# Side-chain swaps in a nanobody against a Caudoviricetes regulatory protein

The target was a regulatory protein from unclassified Caudoviricetes.

Target sequence: MPKLAVKRDTDYRLTVMIRGEMAAQEISIEKAAEYAGMARSTLYDLLKSPTSYFPQTLRLMRKLSIPVEEMRAAISYPW

Starting nanobody, numbered sequentially rather than by an antibody scheme: QVQLVESGGGLVQAGGSLRLSCAASGRISSSDLFGWFRQAPGKEREFVAAILWELGLTYYADSVKGRFTISRDNAKNTVYLQMNSLKPEDTAVYYCAAEDLLIIPGGGRNQFDYWGQGTQVTVSS

Predicted structure:
């Protein structure tokens, strides 16, 4: 089972979705950390592996108003 | 290093259309986000639209949704902004910008590292 490969692909998709939305809304790293409810240093770890911080990642994506359909697609990526 | 050159700006009557081009040269990464920003006299630069190079994900400012369409041509390394139903408030210098989304910026930095010189769009009433 390519479980690890699916997770890495999911991390890539979540990272670019978050960073792309931050760029579109002109949201700084500092503001994104505030949205996620975490320290700035921990946000960098989140951006490297969003699936490792899933509750905070979902909170951040919700604060960024990322559509539910896009979140579902990234998480449901087939194996 | 990515170099960006905008073209396609000009004078147009309200309700008209223009297509801006941003020709990119140098290294382009699959995770590069290409964006259009605009700045009117006396105002701060504002986001207009962006496209993720490989995946084709697009983003639009609320003020341009439904009127502007961003696209890219992989063969020509070019990003386009099709601007329809133009309004006088769209008058600005339009800038193309680029950022690799997998390169996480340090605190306080602007998110876009590479910028074009800008092209003037003037919409007369």
């Amino acid at each position: 089972m390519p479980k690890l490969a699916v997770k890495r692909d999911t991390d890539y998709r979540l990272t670019v979705m978050i960073r792309g939305e931050m760029a579109a809304q002109e949201i700084s790293i500092e503001k994104a950390a505030e949205y996620a409810g975490m320290a700035r240093s921990t946000l960098y770890d989140l951006l490297k592996s969003p699936t490792s911080y899933f509750p905070q990642t979902l909170r951040l994506m919700r604060k960024l108003s990322i559509p539910v359909e896009e979140m579902r697609a990234a998480i449901s990526y087939p194996w | 290093q990515v170099q960006l050159v905008e073209s396609g700006g000009g004078l147009v009557q309200a309700g008209g259309s223009l297509r801006l081009s941003c020709a990119a040269s140098g290294r382009i990464s699959s995770s590069d986000l290409f964006g259009w920003f605009r700045q009117a006299p006396g105002k701060e630069r504002e986001f207009v639209a962006a496209i993720l190079w490989e995946l084709g994900l697009t983003y639009y400012a609320d003020s341009v949704k439904g009127r502007f369409t961003i696209s890219r041509d992989n063969a020509k390394n070019t990003v386009y902004l099709q601007m329809n139903s133009l309004k006088p408030e769209d008058t600005a210098v339009y800038y193309c910008a680029a950022e690799d989304l997998l390169i996480i910026p340090g605190g306080g930095r602007n998110q876009f590292d590479y910028w074009g010189q800008g092209t003037q769009v003037t919409v007369s009433s």

All structures and binding outcomes here were predicted by a model, and none was measured.

## CDR3 and the target's helical face

The first mutant swapped L to I at position 102 of the nanobody, and scoring it suggested poorer binding. This CDR3 leucine had rested against target Y12 and T15, whereas the isoleucine version could not be placed reliably on the target. Isoleucine is the same size but branches closer to the backbone, so shape may have mattered. The starting sequence remained the working design.

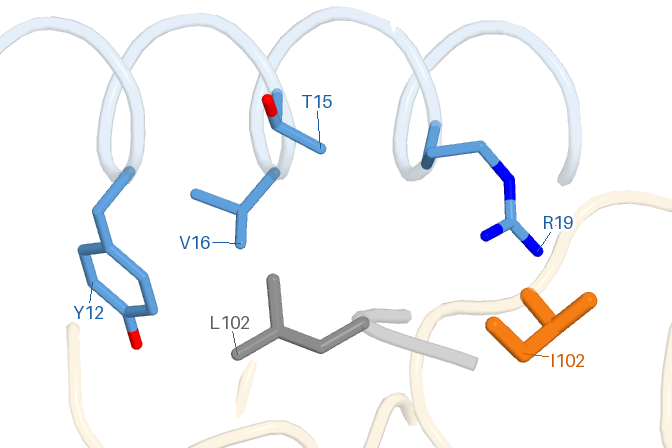
L to I at position 102, laid onto the earlier pose, with the old side chain gray, the new one orange and target Y12, T15, V16 and R19 blue. Dashes in these pictures mark polar contacts in a single prediction; the text counts only contacts that most of the models share.

For the mutant with Q to G at position 111, predicted binding deteriorated. The CDR3 glutamine had hydrogen bonded to the backbone of target I27. Glycine has no side chain to do that and also loosens a loop, either of which could explain why no dependable binding position emerged. Q111 stayed.

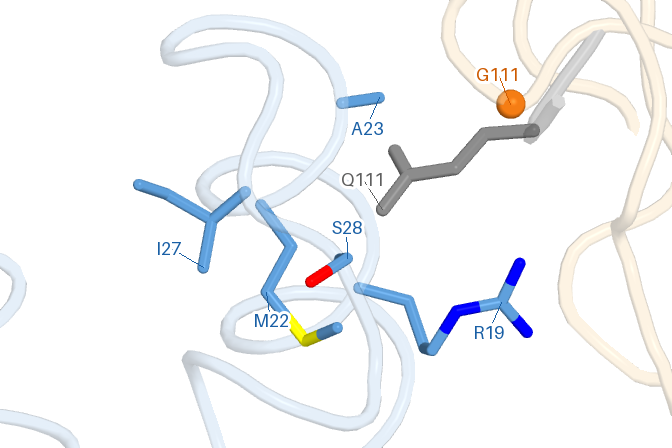
Q to G at position 111, overlaid on the earlier pose beside target R19, M22, A23, I27 and S28.

Think of the next swap, L to V at position 102, as a predicted downgrade. The complex was again uncertain, and leucine was kept. Valine shares isoleucine's early branch, so both may have struggled to reach target Y12 and T15 as leucine had.

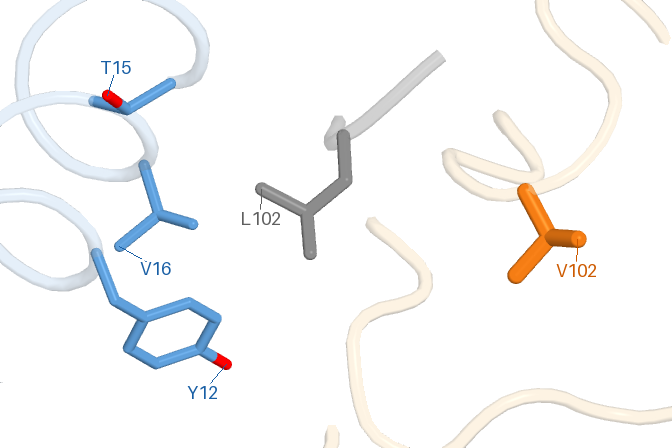
L to V at position 102, overlaid on the earlier pose beside target Y12, T15 and V16.

## CDR2 and CDR3 around target R19 to A24

With Y to M at position 59, predicted affinity was lost. This CDR2 tyrosine had lain across target G20, E21 and A24. A glycine leaves a shallow spot on a helix that suits a flat ring, and flexible methionine was probably a poor substitute. The mutant had no convincing pose and was dropped.

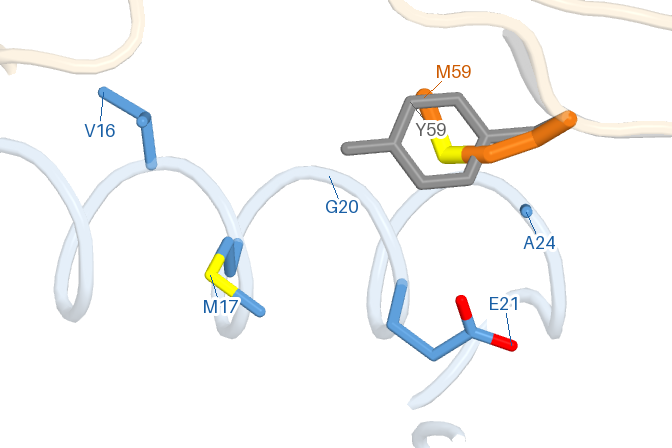
Y to M at position 59, set on the earlier pose with target V16, M17, G20, E21 and A24.

Modelling F to S at position 112 suggested weaker binding. The CDR3 phenylalanine had covered the methyl group of target A23, a nonpolar contact that small, polar serine would be unlikely to replace. The model could not settle on an arrangement for this mutant, and F112 stayed.

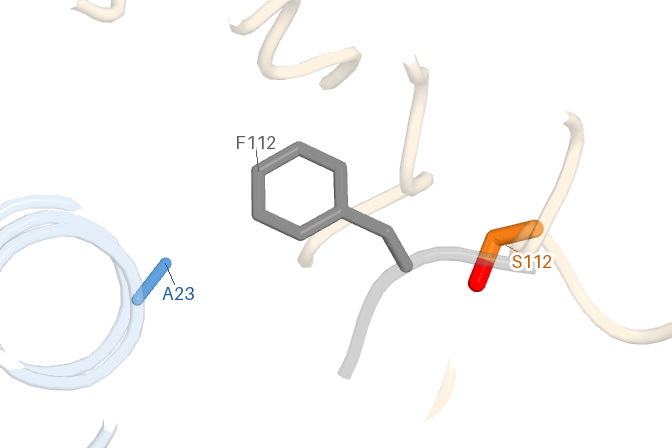
F to S at position 112, set on the earlier pose with target A23.

For P to L at position 105, binding was expected to worsen. The CDR3 proline had sat against target R19 and I29 while its backbone hydrogen bonded to target Y44. Leucine gave no trustworthy pose, perhaps because proline's rigidity had helped shape the loop. The working design was still the starting sequence.

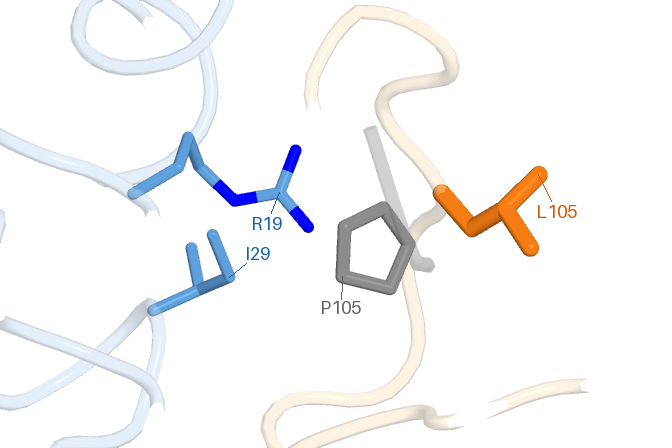
P to L at position 105, with target R19 and I29.

The swap of L to F at position 52 came out as a predicted upgrade. In CDR2, leucine had touched only target V16, while phenylalanine reached R19 and G20 as well. The nanobody shifted, bringing framework F47 against target A23 and binder L55 against target V16, and the backbone of binder G106 formed a hydrogen bond to target R19.

In exchange, binder L101 gave up its contact with target V16 and its backbone bond to R19, and binder L102 left target Y12. The benefit may have come from this reseating as much as from the ring itself. This mutant became the working design.

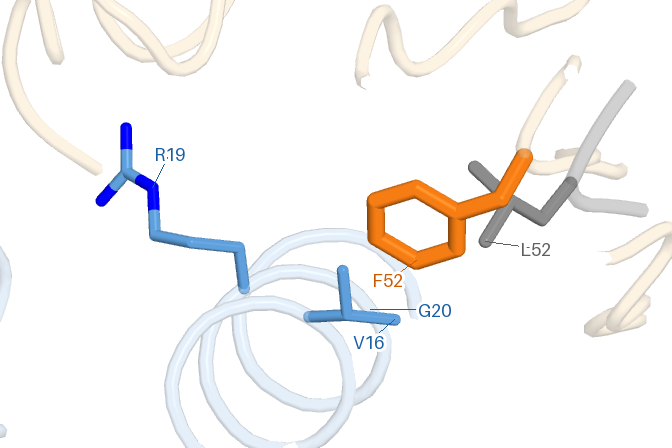
L to F at position 52, with target V16, R19 and G20.

As a result of Q to M at position 111, predicted affinity fell sharply. In the working design's new pose, Q111 had hydrogen bonded to the backbone of target R19 and A23 while nestling against R19, M22 and A23. Methionine has similar reach but no amide, which pointed to those bonds as the likely missing piece. It yielded no reliable complex and was discarded.

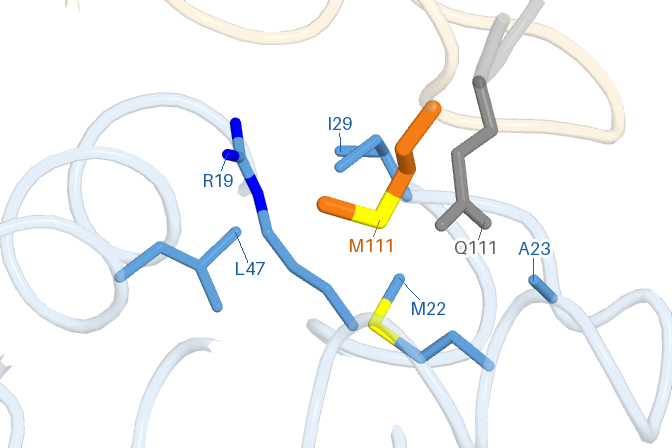
Q to M at position 111, with target R19, M22, A23, I29 and L47.

Scoring Y to T at position 59 suggested much poorer binding. Threonine kept a hydroxyl but was probably too short to span target G20, E21 and A24 as the ring had. As with methionine here, the placement was uncertain, and tyrosine stayed.

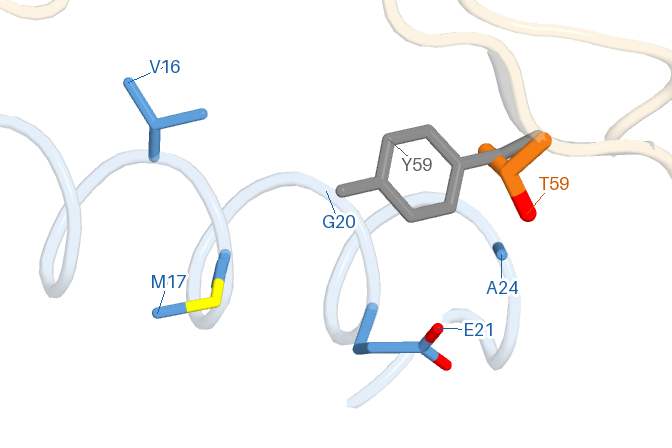
Y to T at position 59, laid onto the earlier pose beside target V16, M17, G20, E21 and A24.

For Q to G at position 111, now tried alongside F52, predicted binding deteriorated badly. Removing the side chain took away both its bonds to the target backbone and its surface against target R19, M22 and A23. No credible pose remained, and the swap was rejected.

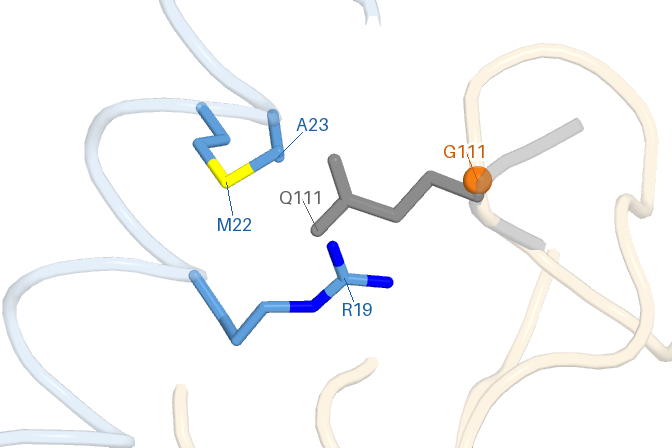
Q to G at position 111, laid onto the earlier pose beside target R19, M22 and A23.

Think of Y to W at position 59 as a large upgrade to modelled binding. Tryptophan still covered target G20, E21 and A24, and it added a hydrogen bond to E21. Its indole offers a broad, flat face and an NH donor, a combination that methionine, threonine and tyrosine all lack and that plausibly suited this patch.

The pose moved again: binder F52 left target G20 and met target Y12, and binder E54 gained a hydrogen bond to that tyrosine. The working design now carried F52 and W59.

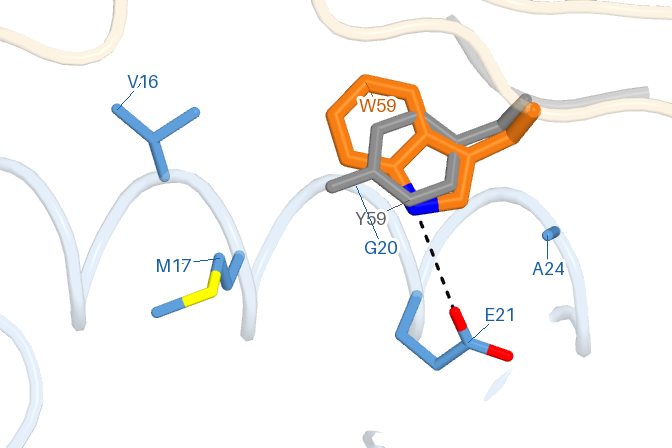
Y to W at position 59, with target V16, M17, G20, E21 and A24.

## Around target V16 and R19

With L to M at position 57, computed affinity dropped. The CDR2 leucine had only grazed target V16 and M17, whereas methionine made firmer contact with V16. The contacts did not explain the loss, and L57 was retained.

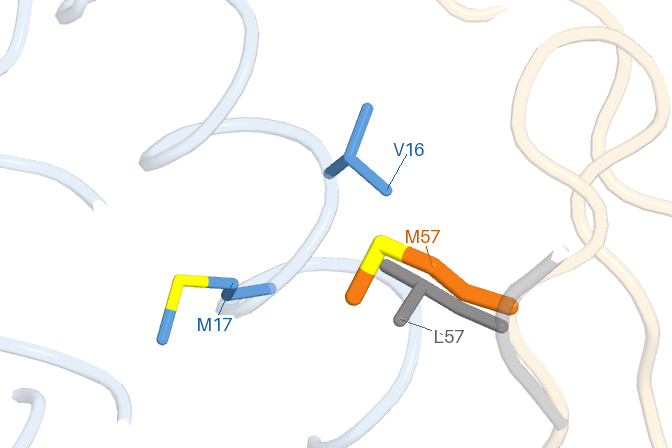
L to M at position 57, with target V16 and M17.

Modelling E to Y at position 99 suggested far weaker binding. The CDR3 glutamate had formed a salt bridge with target R19. Tyrosine still hydrogen bonded to that arginine and leaned against it, but offered no negative charge, which was probably the main cost.

The nanobody also moved. Binder L55 met target R13 and binder N110 met target M22, but binder E54 lost a salt bridge to target R8, binder I104 left target R19, and binder Q111 lost its bond to the backbone of target A23. E99 stayed.

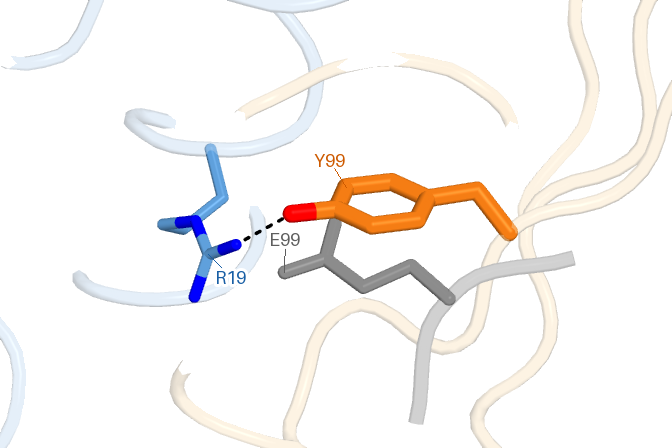
E to Y at position 99, with target R19.

For the mutant with F to G at position 52, predicted binding improved. Phenylalanine had pressed against target Y12 and V16, while glycine hardly reached V16, and binder E54 lost its hydrogen bond to target Y12. However, L33 in CDR1 now met target R19 and G20, and binder L55 met target R13.

One reading is that the ring helped in the earlier pose, but with W59 present, removing it let neighbouring residues settle closer. Glycine and leucine were never compared directly, so this did not show that smaller was always better. The working design took G52 and kept W59.

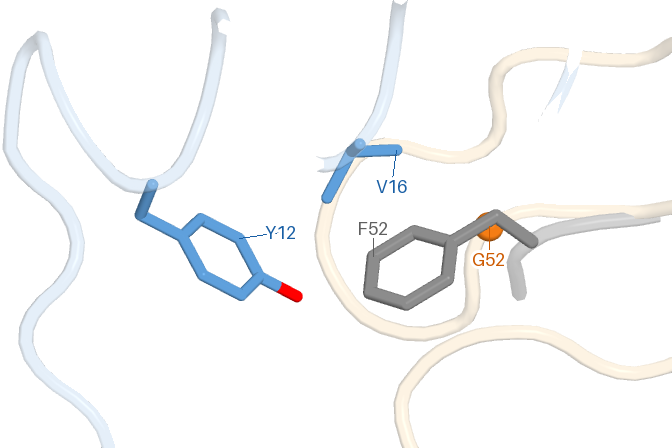
F to G at position 52, with target Y12 and V16.

## The target's I27 loop and the neighbouring helix

The swap of G to R at position 108 amounted to a predicted downgrade. This CDR3 glycine had made a backbone-to-backbone hydrogen bond with target I27, whereas arginine merely brushed target R40. In the shifted pose, binder L102 regained target Y12, but binder L33 and G106 lost their contacts with target R19, and binder F47 left target A23. Glycine may have allowed a close approach or a backbone turn that arginine could not manage. G108 was kept.

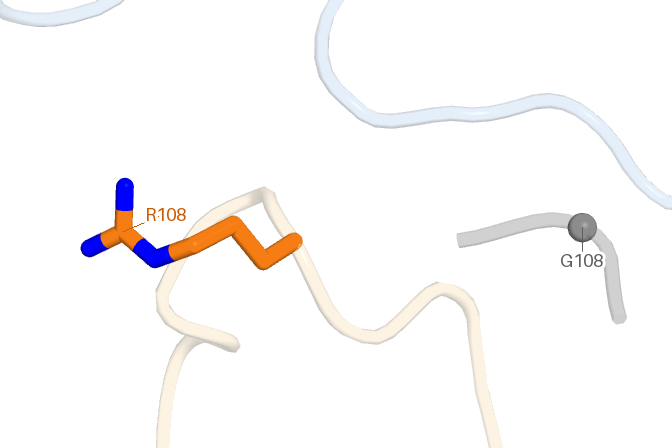
G to R at position 108, with the old binder laid onto the new pose and no target residue near enough to draw.

As a result of W to Y at position 59, which restored the original residue, predicted affinity fell steeply. Tryptophan had by then spread across target V16, M17, G20, E21 and A24 and still hydrogen bonded to E21. Tyrosine touched only G20 and E21 and made no such bond. Tryptophan was therefore favored with either F or G at binder position 52, and it stayed.

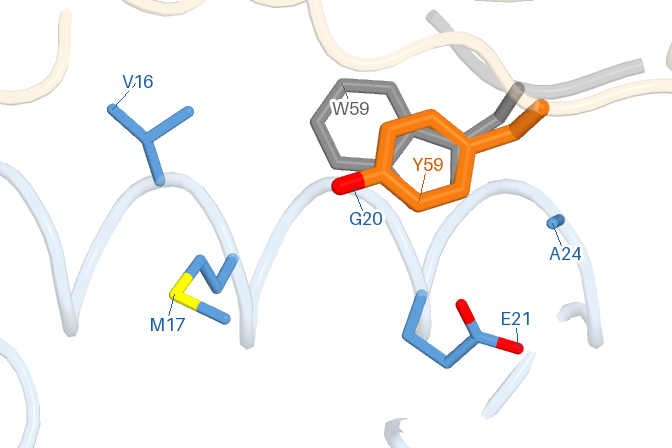
W to Y at position 59, with target V16, M17, G20, E21 and A24.

## The whole interface

The best design differed from the start by L to G at position 52 and Y to W at position 59, and it was predicted to bind far better, with a confidently modelled interface.

Final sequence: QVQLVESGGGLVQAGGSLRLSCAASGRISSSDLFGWFRQAPGKEREFVAAIGWELGLTWYADSVKGRFTISRDNAKNTVYLQMNSLKPEDTAVYYCAAEDLLIIPGGGRNQFDYWGQGTQVTVSS

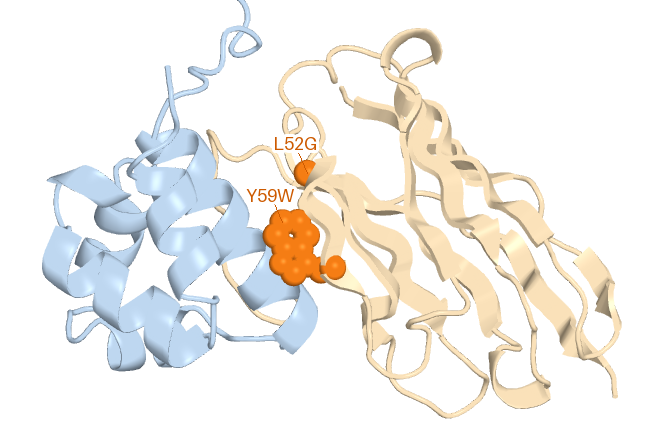
The final complex, with the target pale blue, the binder pale orange and side chains that differ from the start shown as orange spheres.

The predictions favored a broad aromatic side chain at binder position 59, best of all tryptophan, lying over target G20 and bonding to E21. In CDR3, they favored glutamate at 99 to pair with target R19, glutamine at 111 to bond to the target backbone, glycine at 108 beside target I27, and phenylalanine at 112 over target A23. Leucine at 102 and proline at 105 beat their replacements, though only the starting design was used to test them. Position 52 appeared to depend on its surroundings, with glycine preferred to phenylalanine once W59 was present.

Other contacts in the final model were never tested by a swap. These included binder D32, E54 and L55 around target Y12, binder L101 along target T15, V16 and R19, and binder I104 against target Y44 and L47.

On the binder, the predictions argued against a smaller side chain at 59, losing the charge at 99 or the amide at 111, a bulky residue at 108, a small polar one at 112, and methionine at 57.